The binder covers a long, helical stretch of Cingulin from Streptococcus. Leucines, phenylalanines and tyrosines form a hydrophobic strip along this surface, with polar and charged side chains at its edges and ends. The starting design, a 69-residue minibinder, lays two helices and a short tail against it.

Target sequence, possibly one domain of the protein: MDKLEEIQVKIKKQEEGLWSLEDDYRTAKRKIEESYENLDDNRSQLTRLYEEFENIAYDFGRQNSGDDGEHHQFLMLLESYAVETRSEYFRQYAKIEAKDEELQTQYRKERSRLEKELEESYSRRRNLYELEREQKKC

Starting binder: DERDEEAKRRLAEYIAAVLELRDQVRRLAREIRSGGEDREELKRELADLRRAIIRLLRTVNQVVREYFS

Predicted complex (target, then binder):
């Protein structure tokens, strides 16, 4: 009875550990999805901003305002900043991907470890029940 | 978080400012095409507007650097 009580307490703690791992994983995945959403929202706003700057550049080009040098500078600056923004977006996207992959790898490792330990405990409990039944036959 | 919400707020303000500047460029362009009496003054206003637009573009790029750094 003391051994059976000990293994049942252990099993309860192991089951609670698996539930905690699942909850922690779910919470972390939700944060990853929020990161993707925030990055995409900011990219969309920046895309709209650069599209409007391009519209303005087109409107200046139509004016033939007589200073092609200033218009050329504006176009070069706009292109340079758009390229910089796109590069930064992809860098941030790669960082989120790396975090997501690490999270998934760590979760699979820990879940596999806990499931193995729990299965060993279930097997031990089964053996203790069988011993108890055999003792009563006698 | 607070940083992400501040960036979103600033970008929304910049979108509004760009649209206002775009409308001003289009109004000035129409006035210049119409051949009005103050053509040289309108050209100076357009040059000032271009400088304001470039300043806004640099400001937008600063937000990009701050948000993504």
């Amino acid at each position: 009875m003391d051994k059976l009580e000990e293994i049942q307490v252990k099993i309860k703690k192991q089951e609670e550990g698996l539930w905690s791992l699942e909850d922690d994983y779910r919470t972390a995945k939700r944060k990853i999805e929020e990161s993707y959403e925030n990055l995409d929202d900011n990219r969309s706003q920046l895309t709209r901003l650069y599209e409007e700057f391009e519209n303005i550049a087109y409107d200046f080009g139509r004016q033939n305002s007589g200073d092609d040098g200033e218009h050329h500078q504006f176009l070069m600056l706009l292109e340079s900043y758009a390229v910089e923004t796109r590069s930064e977006y992809f860098r941030q996207y790669a960082k989120i991907e790396a975090k997501d992959e690490e999270l998934q790898t760590q979760y699979r490792k820990e879940r596999s470890r806990l499931e193995k330990e729990l299965e060993e405990s279930y097997s031990r409990r089964r053996n203790l029940y069988e011993l108890e039944r055999e003792q009563k036959k006698c | 978080d607070e940083r992400d919400e501040e960036a979103k707020r600033r970008l929304a303000e910049y979108i509004a400012a760009v649209l206002e500047l775009r409308d001003q460029v289009r109004r000035l362009a129409r006035e210049i095409r119409s051949g009005g009496e103050d053509r040289e003054e309108l050209k100076r206003e357009l040059a000032d507007l271009r400088r304001a637009i470039i300043r806004l573009l640099r400001t937008v790029n600063q937000v990009v650097r701050e948000y993504f750094s």

All structures and outcomes here are computed, and none has been confirmed by experiment. Each step is compared with the reference, the best design so far. Swaps are always in the binder, and the residues named as its contact partners belong to the target.

## Step 1: position 50

Binder R50 rests against target F60 and forms a salt bridge with E70. What does R to A at position 50 do?

Predicted binding is greatly reduced, and the binder can no longer be placed reliably. Alanine is probably too short to replace either contact.

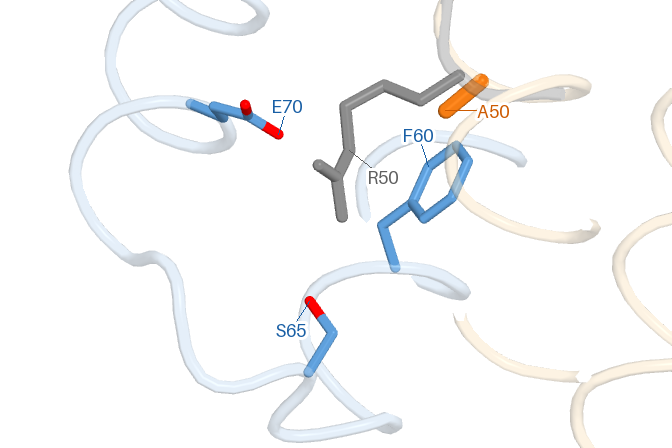
R to A at position 50, overlaid on the earlier pose near target F60 and E70, with the old side chain gray, the new one orange and target residues blue. These views use one predicted model apiece and draw its polar contacts as dashes; the text counts only contacts that most of the models share.

## Step 2: position 12

Binder A12 only grazes target Q45. Does A to Q at position 12 make a difference?

Predicted binding is essentially unchanged, so the reference stays. Glutamine also just brushes Q45, suggesting a position at the fringe of the interface.

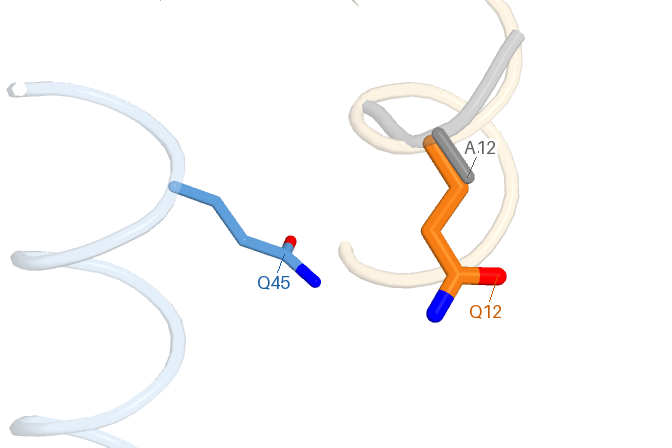
A to Q at position 12, beside target Q45.

## Step 3: position 53

On the second helix, binder I53 sits among target F53, I56, F60 and F74. How does I to T at position 53 fare?

Predicted affinity rises, and this becomes the reference. Threonine keeps the same partners, while binder L49 gains contact with target F60. The smaller branched side chain may let the helix settle more comfortably.

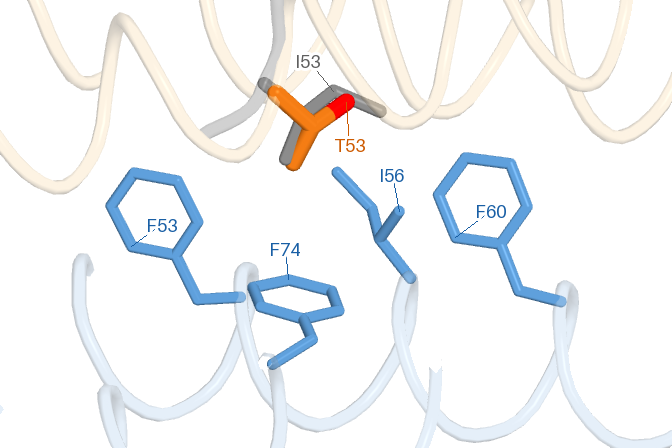
I to T at position 53, among target F53, I56, F60 and F74.

## Step 4: position 19

Binder L19, on the first helix, leans on target E52. What follows from L to A at position 19?

The swap is predicted to be severely damaging and leaves no dependable pose. That modest contact hardly explains so large an effect, though leucine may also support neighboring side chains.

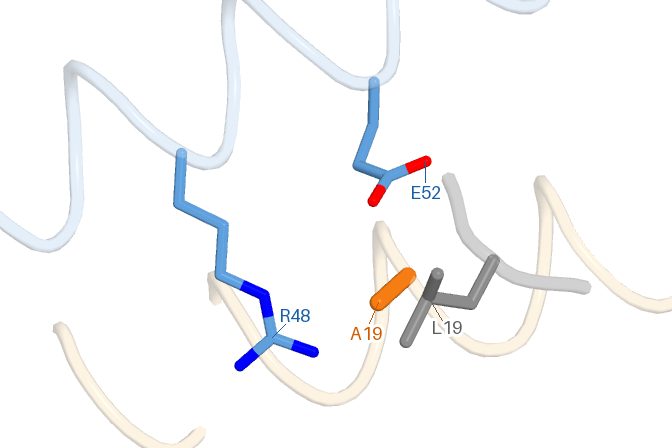
L to A at position 19, overlaid on the earlier pose near target R48 and E52.

## Step 5: positions 8, 11 and 15

Binder K8 bonds with target N38 and D41, L11 touches N42, Q45 and L46, and I15 meets Q45, R48 and L49. What happens with K to H at position 8, L to K at position 11 and I to S at position 15?

Predicted affinity falls sharply, and the binder's placement becomes uncertain. Losing hydrophobic cover over the target's leucines is a plausible cause, but no swap can be blamed individually.

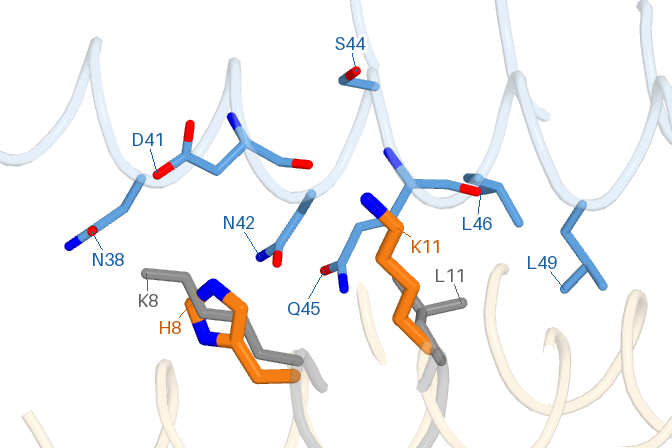
L to K at position 11 and K to H at position 8, overlaid on the earlier pose near target N38, D41, Q45 and L46.

## Step 6: position 54

Binder I54 lies against target F74. How much does the change of branching in I to L at position 54 matter?

It is predicted to destabilize the complex greatly. Leucine reaches L77 and Y81 as well as F74, but binder K8 loses its hydrogen bond to N38, binder L11 leaves target L46, and binder L46 leaves Q63. The local gain seems to disturb the fit at both ends.

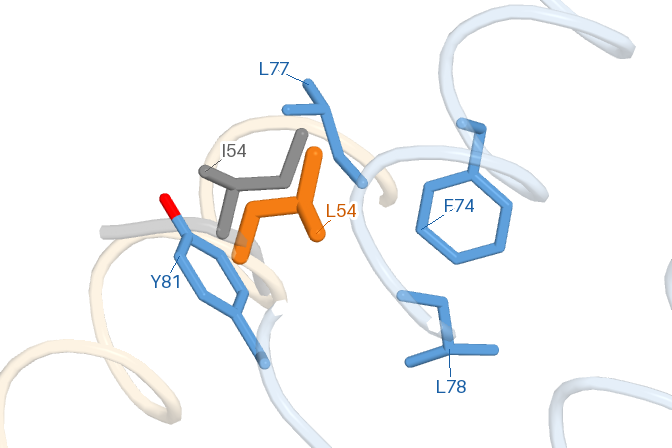
I to L at position 54 near target F74, L77 and Y81, with the old binder overlaid on the new pose.

## Step 7: positions 8, 18 and 64

Binder K8 pairs with target N38 and D41, V18 touches L49, E52 and F53, and V64 meets L46 and T85. What comes of K to N at position 8, V to L at position 18 and V to I at position 64?

Predicted binding is improved, and all three swaps enter the reference. The pose shifts: N8 touches N38 and hydrogen-bonds to N42, L18 rests on L49, and I64 meets E88 and Y89, with a backbone hydrogen bond to Q92. Binder D4 gains a salt bridge with K99, while binder L11 and Y14 lose contacts. The larger hydrophobic residues may favor this new seating, though their separate effects are unknown.

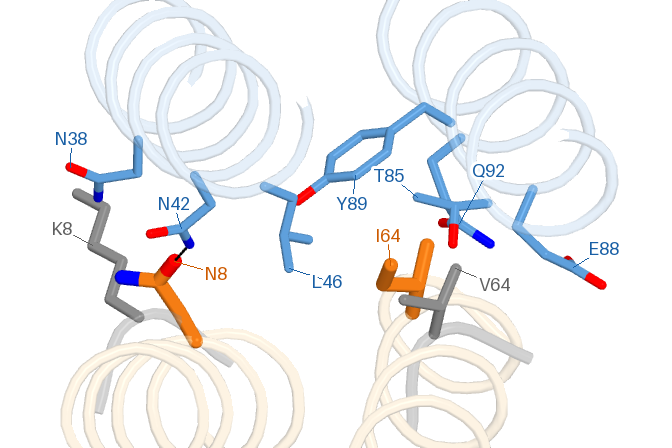
V to I at position 64 and K to N at position 8 near target N38, N42, E88 and Y89, with the old binder overlaid on the new pose.

## Step 8: positions 50 and 68

Binder R50 now contacts target E70 and F74, while F68 in the tail lies against Q92, K95, I96 and K99. What is the effect of R to W at position 50 with F to W at position 68?

The pair is predicted to be very damaging, and no credible pose emerges. Tryptophan cannot form the E70 salt bridge, and its bulk may crowd either site.

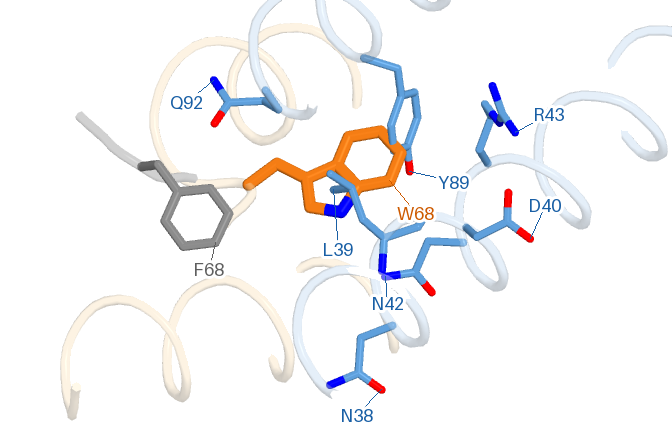
F to W at position 68, overlaid on the earlier pose near target L39, Y89 and Q92.

## Step 9: positions 8, 22 and 50

Binder R22 lies along target L49 and F53 and forms a salt bridge with E52; N8 meets N38 and N42, and R50 meets E70 and F74. Where do N to D at position 8, R to G at position 22 and R to W at position 50 lead?

Predicted affinity falls steeply, with the pose unresolved. Likely contributors are the loss of both arginines' salt bridges and glycine's tendency to loosen a helix.

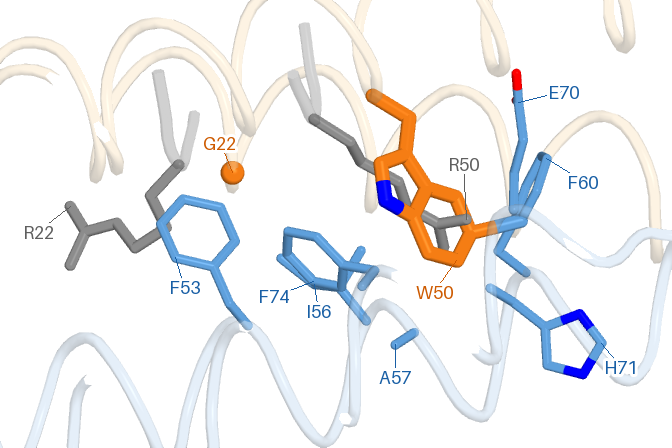
R to W at position 50 and R to G at position 22, near target F53, E70 and F74.

## Step 10: positions 22, 46 and 50

Binder L46 touches target F60, while R22 and R50 pair with E52 and E70. What about R to N at position 22, L to I at position 46 and R to I at position 50?

Predicted binding is much reduced, and no trustworthy arrangement appears. Shorter, neutral replacements for the arginines probably leave both glutamates without partners, though the swap at position 46 may also contribute.

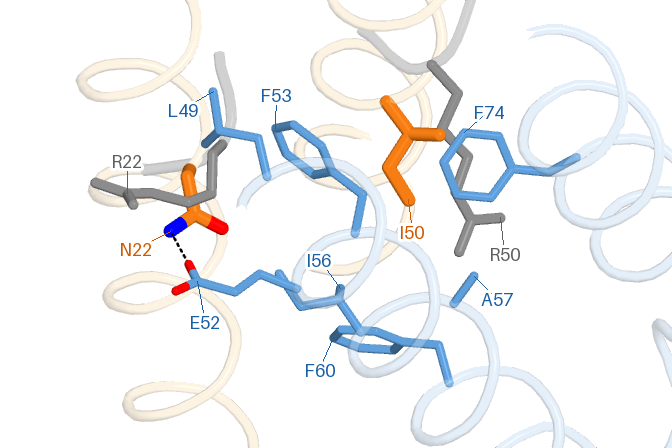
R to N at position 22 and R to I at position 50, near target E52, F53, F60 and F74.

## Step 11: positions 58, 67 and 68

Binder R58 hydrogen-bonds to target Y81, Y67 touches L39 and Q92, and F68 lies by K95 and I96. How does the complex respond to R to H at position 58, Y to M at position 67 and F to Y at position 68?

The swaps are predicted to be tolerated, without a clear gain, and are not kept. H58 still bonds to Y81, M67 still touches L39, and Y68 keeps K95 and I96 while hydrogen-bonding to S35. Binder N8 loses its contacts, which may offset any benefit.

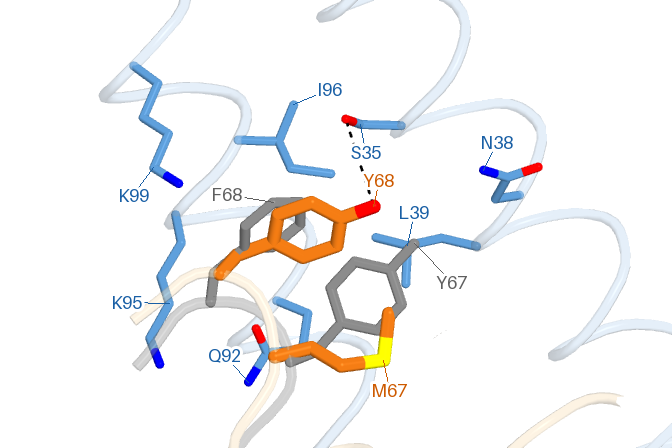
F to Y at position 68 and Y to M at position 67, near target S35, L39, Q92 and I96.

## Step 12: positions 4 and 54

Binder D4 pairs with target K99, and I54 now touches F74, L77, L78 and Y81. What results from D to E at position 4 with I to L at position 54?

The pair is predicted to be advantageous and joins the reference. E4 trades the salt bridge for a hydrogen bond to S35, and L54 keeps the same partners. Binder F68 gains L39, while N8 loses its bond to N42. Leucine was predicted to be damaging in step 6, so the shifted pose may accommodate it better, or E4 may supply the gain.

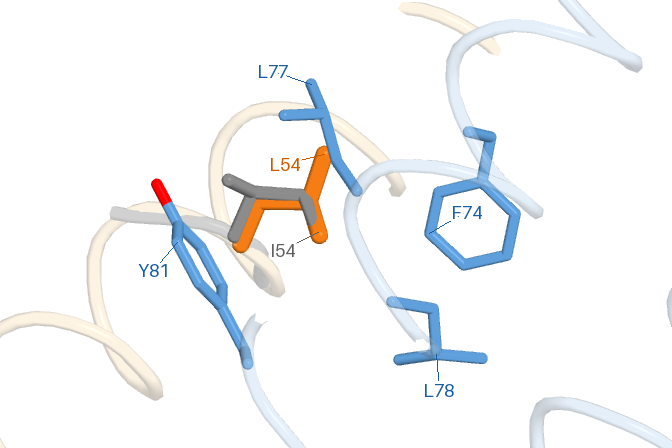
I to L at position 54, among target F74, L77, L78 and Y81.

## Step 13: positions 22 and 68

Binder R22 pairs with target E52, and F68 nestles among S35, L39, Q92, K95, I96 and K99. What do R to E at position 22 and F to H at position 68 bring?

They are predicted to destabilize the complex severely, leaving its geometry uncertain. Glutamate probably repels E52, and histidine offers less hydrophobic surface to L39 and I96.

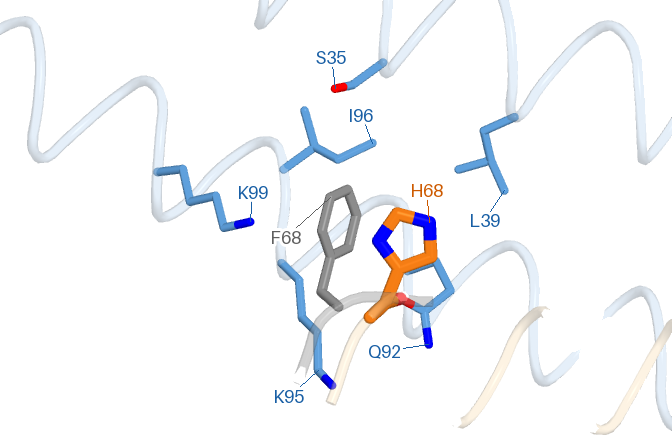
F to H at position 68, near target L39, K95 and I96.

## Step 14: positions 18 and 32

Binder L18 covers target L49, and I32 touches F60. How do L to R at position 18 and I to V at position 32 play out?

Predicted affinity falls a long way, with no reliable placement. A charge against the hydrophobic strip is a likely cost, and valine may also reach F60 less well.

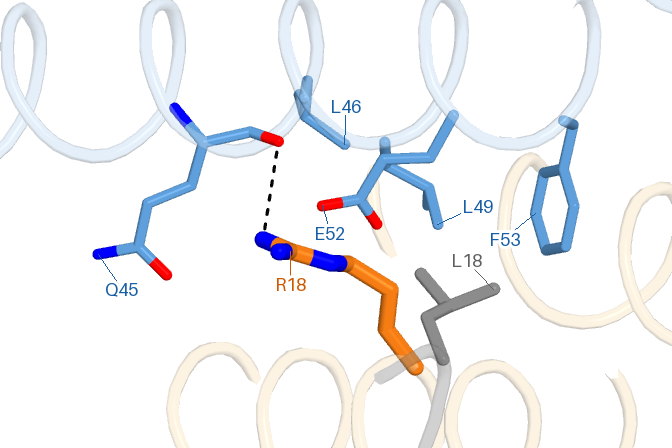
L to R at position 18, near target L46, L49 and F53.

## Step 15: positions 50, 64 and 65

Binder R50 pairs with target E70, I64 touches E88 and Y89, and R65 forms salt bridges with E84 and E88. What happens after R to T at position 50, I to M at position 64 and R to K at position 65?

Predicted binding is reduced. T50 keeps only F74, M64 loses Y89, and K65 touches E88 and makes a backbone hydrogen bond to R91. The salt bridges from positions 50 and 65 disappear, probably outweighing a new one between binder R26 and target E52.

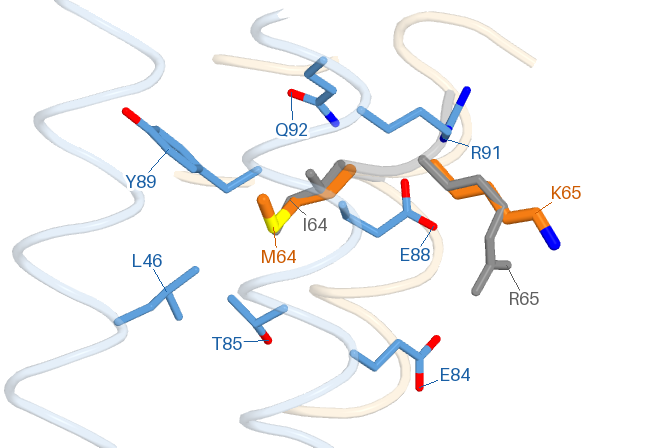
I to M at position 64 and R to K at position 65, near target E84, E88, Y89 and R91.

## Step 16: positions 29 and 50

Binder A29 scarcely reaches target I56 and F60, while R50 engages E70 and F74. What changes with A to K at position 29 and R to Y at position 50?

Predicted binding is about unchanged, and the reference stands. Y50 lies against H71 and F74 and hydrogen-bonds to H71, while K29 touches F60 and forms a salt bridge with D59. These contacts may compensate for losing E70.

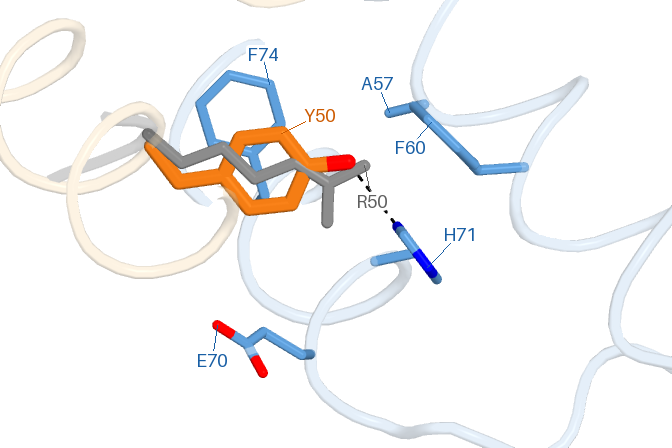
R to Y at position 50, near target E70, H71 and F74.

## Step 17: positions 50, 57 and 64

Binder R50 pairs with target E70, L57 rests on target Y50, and I64 meets E88 and Y89. How does the design fare with R to E at position 50, L to S at position 57 and I to L at position 64?

The combination is predicted to be highly damaging, and no convincing pose remains. Repulsion from E70 and lost packing against target Y50 are both plausible causes, though the swaps cannot be separated.

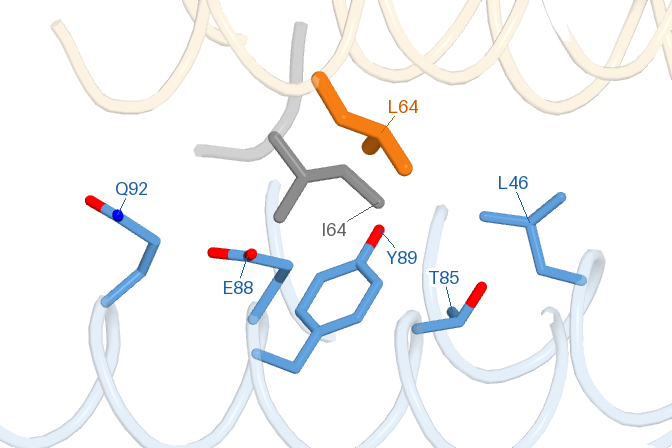
I to L at position 64, overlaid on the earlier pose near target T85, E88 and Y89.

## What this target wants

The best design is the reference from step 12, with predicted binding greatly improved over the start. It carries E4, N8, L18, T53, L54 and I64.

Final binder: DEREEEANRRLAEYIAALLELRDQVRRLAREIRSGGEDREELKRELADLRRATLRLLRTVNQVIREYFS

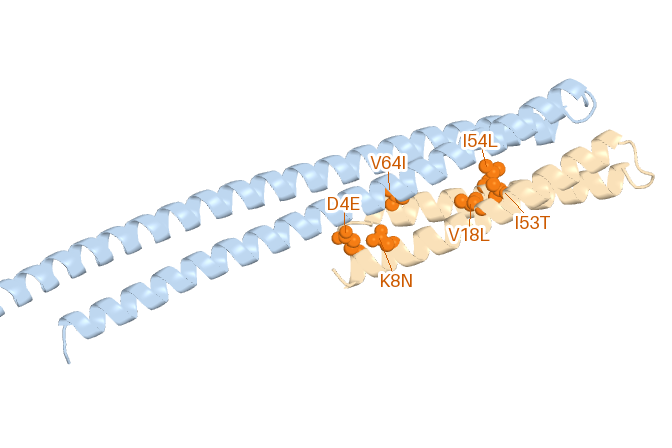
The final complex, with the target pale blue, the binder pale orange and side chains that differ from the start as orange spheres.

The predictions favor hydrophobic side chains at binder positions 15, 18, 19, 54 and 57, covering the target's strip from L46 and L49 to F74 and Y81. Binder I64 and a phenylalanine or tyrosine at position 68 extend that cover toward target Y89 and I96. Fit appears to matter more than bulk: threonine is favored over isoleucine at position 53, and the value of leucine at position 54 depends on the rest of the design.

Along the edges, the predictions favor arginines at binder positions 22, 50 and 65, facing target E52, E70, E84 and E88. Tyrosine at position 50 is tolerated alongside lysine at position 29. The clearest swaps to avoid are to alanine at position 19 or 50. The combined swaps also argue, less directly, against acidic residues opposite the target's glutamates and against serine or charged residues in place of the hydrophobic cover.